The binder covered a surface made mostly of loops, bordered by strands and a short helix, on a bacterial MOSC domain-containing protein.

Target sequence: MKSIHELRSTFPRPGRLEWIGLRPARRAPVISVQEAEAHPLVGLIGDHGKVAPGRLKALTGKAGEAETSAPQPAVPGGPGRRQVTLIQAEHLPVIAALAGLSEAGPELLRRNLVVRGLSLLALKEARFQIGEIVLEGTGECHPCSRMEETLGLGGYNAVRGHGGLTARVIQGGTIRVGDEVRPL

Starting 90-residue minibinder: MSTYEKVLKLLREQYEKSDPETKILIAVAIKAVEKAKEKTGGKKLTSEESYDEASEIGYLLAQLKGASNQKIAKVIGVLQLRFAEVALNQ

Structure prediction before any mutation:
């Protein structure tokens, strides 16, 4: 017989990373990519607004030296809690149906990662691996005030409860579309 | 040197190491930084101003047709990191 702790940590199989989106600027459309790099200080490289000034000291120790292949340093204190946003692939048709649309793509929701096959909210305050990176779930990704502009009347509530997970990067590296998503 | 001049130096170094499609994108980024330098008189930027500048140029790169999204994202990432690095060391 499994305890509640064991039940909460048991998943039927690994998930799969189906899509990666980056937001190059506040107003720019989301662009989809086949791979991305994550860094504990910034989140996803190429994603809008993720480089914290107070954390840059470790990245730029000997900055400006053209010939260094400087490694990514370890930095104590950690990053912000909303470096990466994830949404379940299974929730996109639900959101579309609730909004009265034939489809709702992750780019309209401005999410970074689409994951199929795992309950993402079960990964709150838990660590999971995608490809080379380790993430930690930090909370529910709530709809923003612009959801009605994006999805029409009632779009905010169409997303509420299905908006996915926010996460921070614990271990950097590369992820690719098709990578397995494994709870740790 | 101004923030822009330091970033331009780093982008030109990256240009030399890059494949042909990426070189084209870096050249566009270099032109955008040169134009921004002209517009602002080449001042030293704060960290916030550097973030905004990288974001503005990233917006322009994201509008380019004919280039793969993957390479556009790489060049945007390089731009973001170079502005951030230079701003931190001022």
């Amino acid at each position: 017989m499994k305890s509640i702790h064991e039940l909460r940590s048991t998943f039927p199989r690994p998930g799969r990373l189906e899509w990666i989106g980056l937001r190059p600027a506040r107003r720019a459309p989301v662009i989809s990519v086949q791979e991305a790099e994550a860094h504990p200080l910034v989140g996803l490289i190429g994603d809008h607004g993720k480089v914290a000034p107070g954390r840059l000291k470790a990245l730029t120790g000997k900055a400006g030296e053209a010939e260094t292949s400087a490694p990514q340093p370890a930095v104590p204190g950690g990053p912000g809690r909303r470096q990466v946003t994830l949404i379940q692939a299974e929730h996109l048709p639900v959101i579309a149906a609730l909004a009265g649309l034939s489809e709702a793509g992750p780019e309209l929701l401005r999410r970074n990662l689409v994951v199929r096959g795992l309950s993402l909210l079960a990964l709150k305050e838990a660590r999971f691996q995608i490809g080379e990176i380790v993430l930690e779930g930090t909370g529910e990704c709530h709809p923003c005030s612009r959801m009605e502009e994006t999805l029409g009347l009632g779009g905010y509530n169409a997303v509420r409860g299905h908006g996915g997970l926010t996460a921070r990067v614990i271990q950097g590296g590369t992820i690719r579309v098709g990578d397995e998503v494994r709870p740790l | 040197m101004s923030t822009y001049e330091k970033v331009l130096k780093l982008l030109r170094e990256q240009y030399e190491k890059s494949d042909p499609e990426t070189k084209i994108l870096i050249a566009v980024a270099i032109k955008a930084v040169e134009k921004a330098k002209e517009k602002t008189g080449g001042k030293k930027l704060t960290s916030e101003e550097s973030y905004d500048e990288a974001s503005e140029i990233g917006y322009l790169l994201a509008q380019l047709k004919g280039a793969s999204n993957q390479k556009i994202a790489k060049v945007i990432g390089v731009l973001q990191l170079r502005f951030a690095e230079v701003a931190l060391n001022q």

The binder's third helix lay against target Pro24 to Ala28 and the loop around target His48. Its fourth helix ran from target Ile31 and Glu35, past Gly46, to Leu56 and Thr60. All structures and binding outcomes here were computed, not measured.

## Variant 1

The predicted effect of Glu56Asp, Gln70Lys and Glu85Ser on binding was strongly detrimental. In the starting design, binder Gln70 hydrogen-bonded to the backbone of target Gln34 and Glu35, Glu85 rested on target Thr60, and Glu56 grazed target Arg27. The variant could not be placed reliably, leaving the responsible substitution unclear.

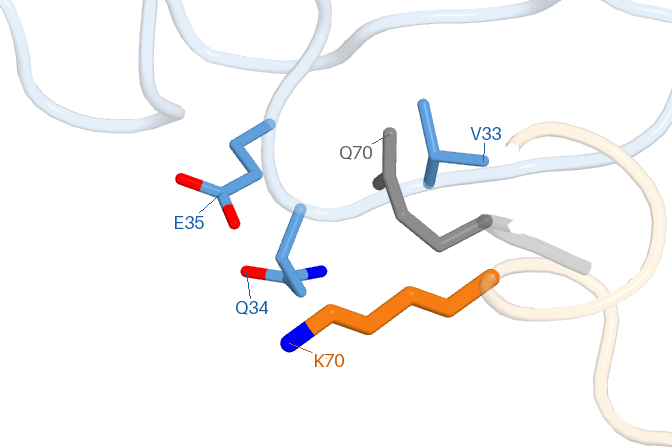
Gln70Lys near target Val33, Gln34 and Glu35, with the old side chain gray, the new one orange and target residues blue. In every panel, a dashed line is a polar contact in that particular model; the discussion ignores those that don't recur across predictions.

## Variant 2

For Asn69Val with Glu85Ala, the prediction was much weaker binding. No dependable pose emerged. Binder Asn69 had lain against target Ile31 and hydrogen-bonded to the backbone of target Ser32. Valine's side chain cannot form such a bond, although shortening Glu85 beside target Thr60 may also have mattered.

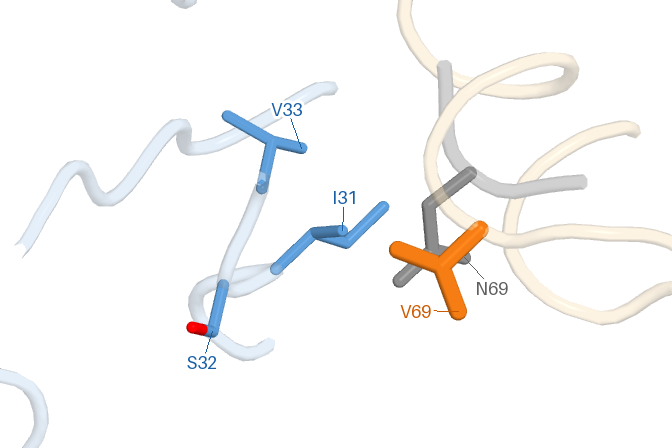
Asn69Val near target Ile31, Ser32 and Val33.

## Variant 3

Tyr59Ala with Arg82Gln appeared beneficial to predicted binding and became the current lead. The tyrosine had covered target Ala25, Arg27 and Ala28, whereas alanine only skimmed that loop. Neither residue at position 82 made steady contact. Binder Tyr51 lost its hydrogen bond to target His48 but gained packing against target Val51 and Leu56, which may have outweighed the losses.

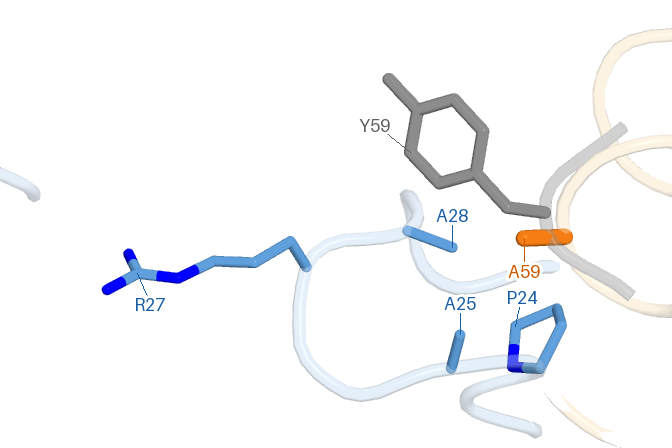
Tyr59Ala near target Pro24, Ala25, Arg27 and Ala28.

## Variant 4

The Ala59Tyr and Ala84Leu variant was predicted to engage the target about as strongly as the current lead, and was not retained. The restored tyrosine met target Ala25 and Ala28, while Leu84 touched target Leu56 as alanine had. Binder Tyr51 lost its contact with that leucine, possibly offsetting the added packing.

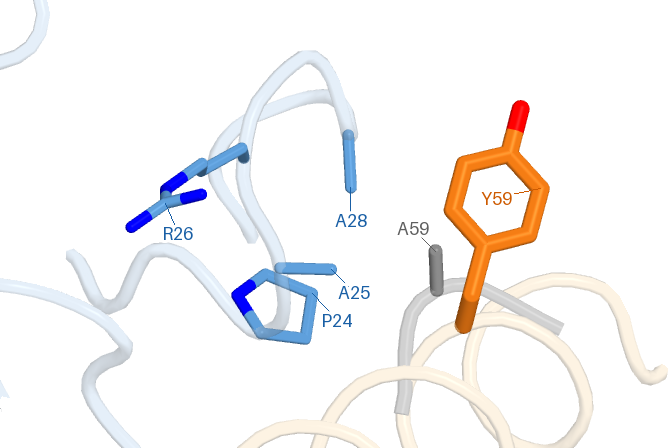
Ala59Tyr near target Pro24, Ala25, Arg26 and Ala28.

## Variant 5

Asn69Pro with Gln80Asn amounted to a large predicted setback. Binder position 69 lost its hydrogen bond to the backbone of target Ser32, and position 80 lost those to target Gly46 and Asp47. Proline lacks a hydrogen-bond donor, and asparagine, one carbon shorter than glutamine, probably could not reach the loop's backbone.

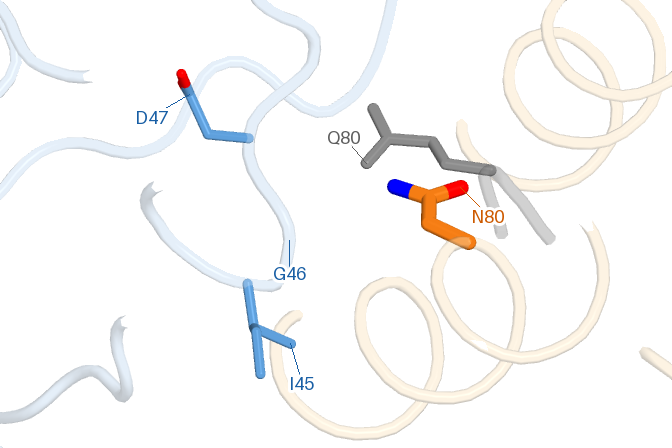
Gln80Asn near target Ile45, Gly46 and Asp47.

## Variant 6

With Gln70Glu and Gly77Ala, modelled target engagement fell sharply. Glu70 kept the contacts with target Val33 and Gln34 but lost both packing and hydrogen bonding at target Glu35. Glutamate lacks glutamine's amide donor and may have been repelled by that acidic neighbor. Ala77, like glycine, only brushed target Ile45 and Gly46.

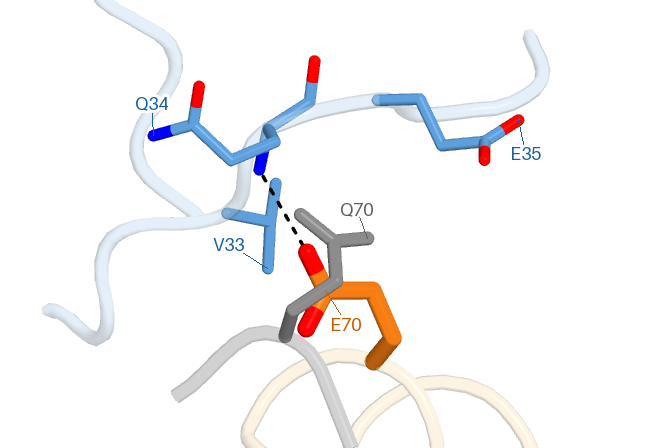
Gln70Glu near target Val33, Gln34 and Glu35.

## Variant 7

The computed effect of Gly77Ala and Leu88Lys on binding was detrimental. Binder Leu88 had packed against target Lys57, whereas lysine scarcely reached target Thr60. Ala77 remained marginal. Losing the leucine's nonpolar contact plausibly cost more than a new hydrogen bond from binder Tyr51 to target Arg55 returned.

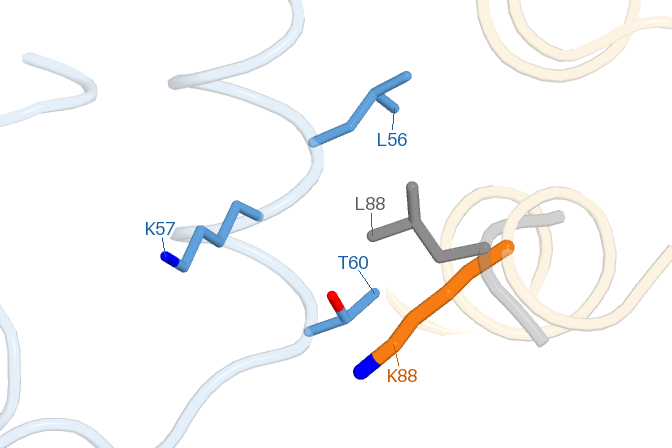
Leu88Lys near target Leu56, Lys57 and Thr60.

## Variant 8

For Ala59Phe, Ile72Leu and Gly77Lys, the prediction was greatly reduced binding. All the original residues had touched the target only lightly, and the variant had no reliable placement to explain the result. One possibility was that lysine found too little room where glycine had faced target Ile45 and Gly46.

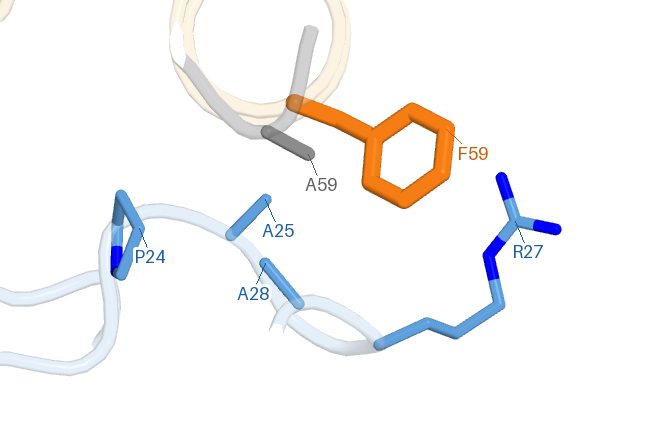
Ala59Phe near target Pro24, Ala25, Arg27 and Ala28.

## Variant 9

Ala62Ile, Ala73Ile and Leu88Arg appeared detrimental to predicted binding. Ile62 reached target Ile31 as well as Pro24, Ile73 pressed against target Leu22, Ile31 and Gly46, and position 88 moved from target Lys57 to Leu41. The binder shifted, gaining contacts around target His39 and Val42, while its Asn69 and Gln70 lost hydrogen bonds to target Ser32 and Gln34. The added bulk may have displaced these polar anchors.

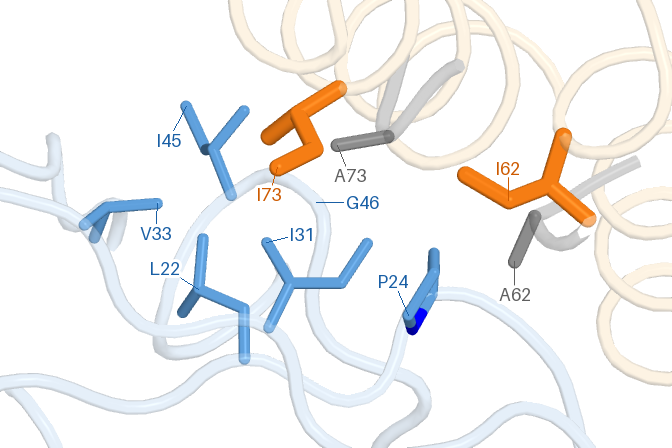
Ala73Ile and Ala62Ile near target Leu22, Pro24, Ile31 and Gly46.

## Variant 10

The Gly77Ala and Glu85Arg variant was expected to bind about as strongly as the current lead, which stayed in place. Ala77 again made little contact, and Arg85 gave up target Thr60. Some packing by binder Tyr51, Ala62 and Asn69 also disappeared. This tolerance suggested that Gln70Glu and Leu88Lys, rather than Gly77Ala, drove the losses in variants 6 and 7.

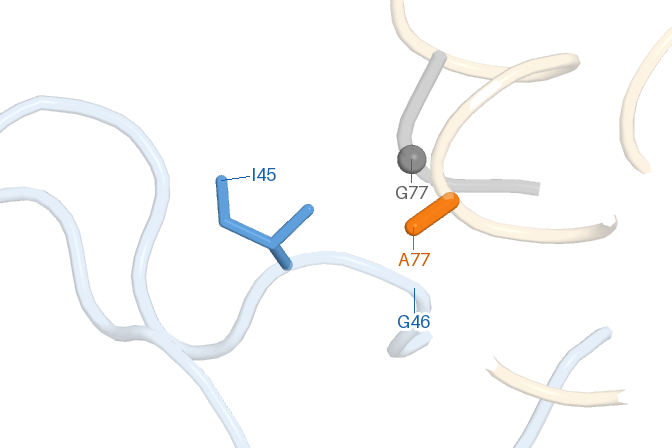
Gly77Ala near target Ile45 and Gly46.

## Variant 11

Ser55Leu alone was a predicted setback. The serine had hydrogen-bonded to target His48, whereas leucine merely leaned against it. Nonpolar bulk was apparently a poor replacement for the small hydroxyl group.

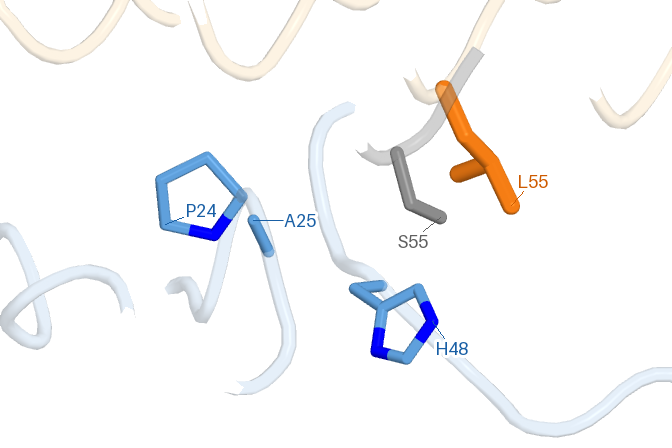
Ser55Leu near target Pro24, Ala25 and His48.

## Variant 12

With Glu53Phe, Ala62Ser and Ala84Leu, modelled engagement improved, and this variant became the current lead. Position 53 had no steady contact before or after, and Ser62 sat on target Pro24 as alanine had. Leu84 only grazed target Val42 and Leu56, where alanine had packed against the latter, while binder Ser47 gained contact with target Leu56. These modest differences did not clearly explain the gain.

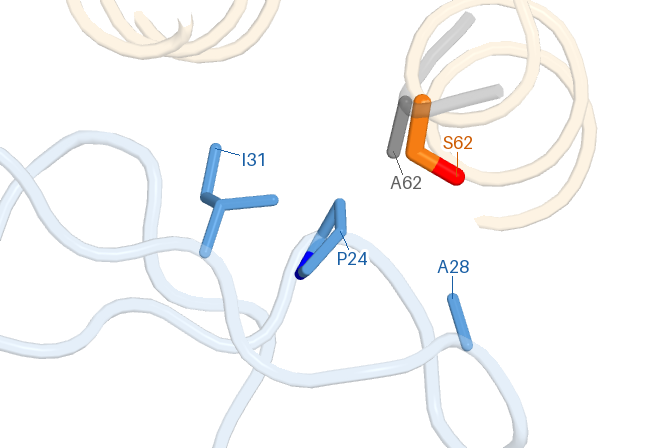
Ala62Ser near target Pro24, Ala28 and Ile31.

## Variant 13

The predicted effect of Ser47Val, Tyr51Met and Leu64Asn was favorable, and all were carried forward. Position 47 moved from target Leu56 to Val51, a suitable nonpolar partner for valine. Met51 gave up the tyrosine's packing and its hydrogen bond to the backbone of target Gly49, and position 64 stayed off the interface. Binder Asp52 gained a salt bridge with target Lys50, and binder Ser55 a hydrogen bond to the backbone of target Pro24. Removing the ring may have let the helix settle differently, but no substitution was tested alone.

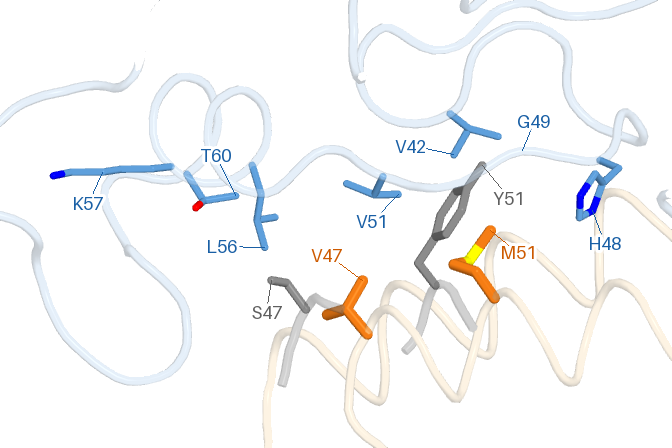
Tyr51Met and Ser47Val near target His48, Gly49, Val51 and Leu56.

## Variant 14

The Leu81Val and Leu88Lys variant was predicted to engage the target far less strongly than the current lead. The shorter Val81 lost target Ile45, and position 88 moved from target Leu56 to Leu59. Binder Val47 also exchanged target Val51 for Leu56. Both substitutions probably thinned the hydrophobic face of the fourth helix.

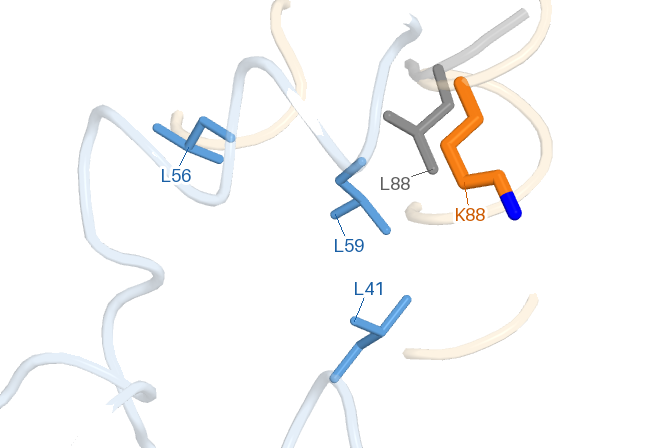
Leu88Lys near target Leu41, Leu56 and Leu59.

## Variant 15

Leu88Ile alone was a predicted improvement and became the current lead. Isoleucine kept the contact with target Leu56, and binder Met51 now nestled against target Val51. The different branching may have improved the fit while preserving the nonpolar character of the site.

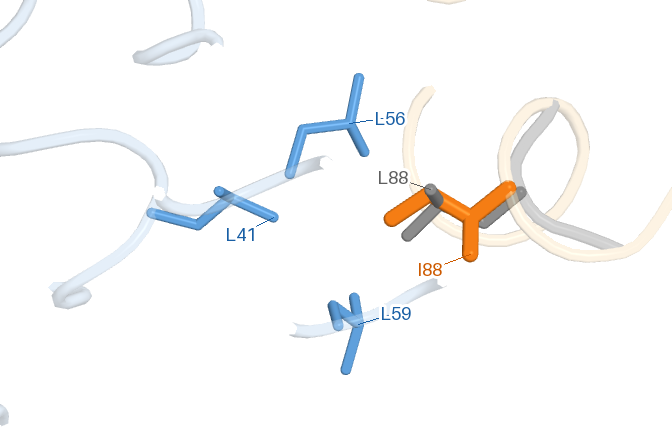
Leu88Ile near target Leu41, Leu56 and Leu59.

## Variant 16

With Ser55Val, computed engagement dropped far below that of the current lead. Valine contacted target Ala25 and His48 but lost the hydrogen bond to the backbone of target Pro24. Together with Ser55Leu, this suggested that the site favored a small hydrogen-bonding side chain.

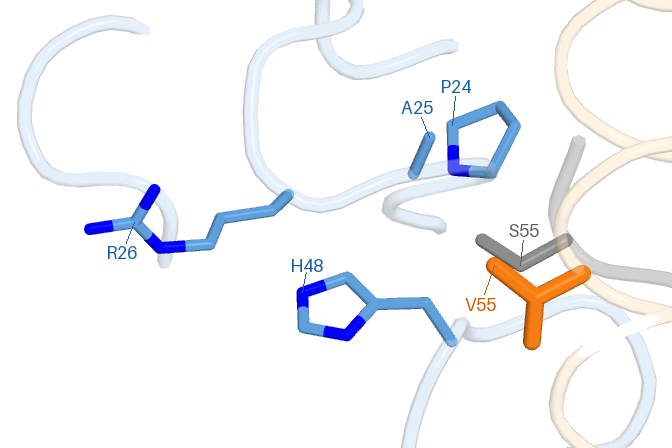
Ser55Val near target Pro24, Ala25, Arg26 and His48.

## Final design

Variant 15 was the best overall, with far better predicted binding than the start. It carried Ser47Val, Tyr51Met, Glu53Phe, Tyr59Ala, Ala62Ser, Leu64Asn, Arg82Gln, Ala84Leu and Leu88Ile, and its interface was modelled with confidence.

Final sequence: MSTYEKVLKLLREQYEKSDPETKILIAVAIKAVEKAKEKTGGKKLTVEESMDFASEIGALLSQNKGASNQKIAKVIGVLQLQFLEVAINQ

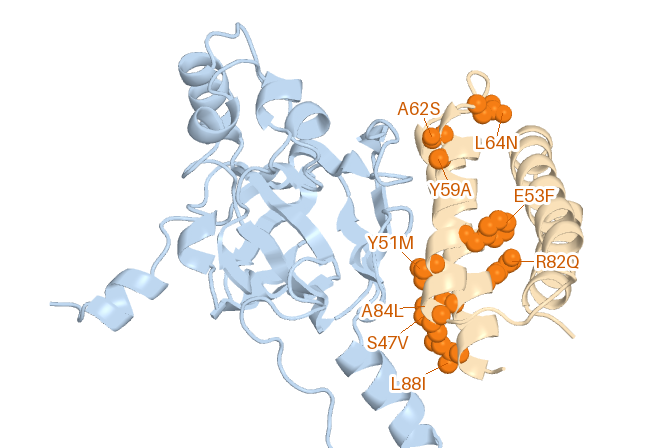
The final complex, with the target pale blue, the binder pale orange and side chains that differ from the start as orange spheres.

## Preferences of the target

The predictions favored polar binder side chains that reached exposed target backbone: Ser55 to Pro24, Asn69 to Ser32, Gln70 to Gln34 and Glu35, and Gln80 to Gly46 and Asp47. Around them, they favored nonpolar packing, with Val47 and Met51 on target Val51, Ile76 on target Pro24 and Gly46, Leu81 on target Ile45, Leu84 on target Leu41, and Val47 and Ile88 on target Leu56. In the final model, binder Glu48 supplied the salt bridge to target Lys50, and small residues sufficed at binder positions 59 and 62.

The predictions disfavored leucine or valine in place of binder Ser55. On evidence from combined substitutions only, they also disfavored altering the binder's amides at 69, 70 and 80, shortening Leu81, placing a positive charge at 88, or adding large side chains at 62, 73 and 77. Extra packing did not compensate when the hydrogen bonds from Ser55, Asn69 or Gln70 were lost.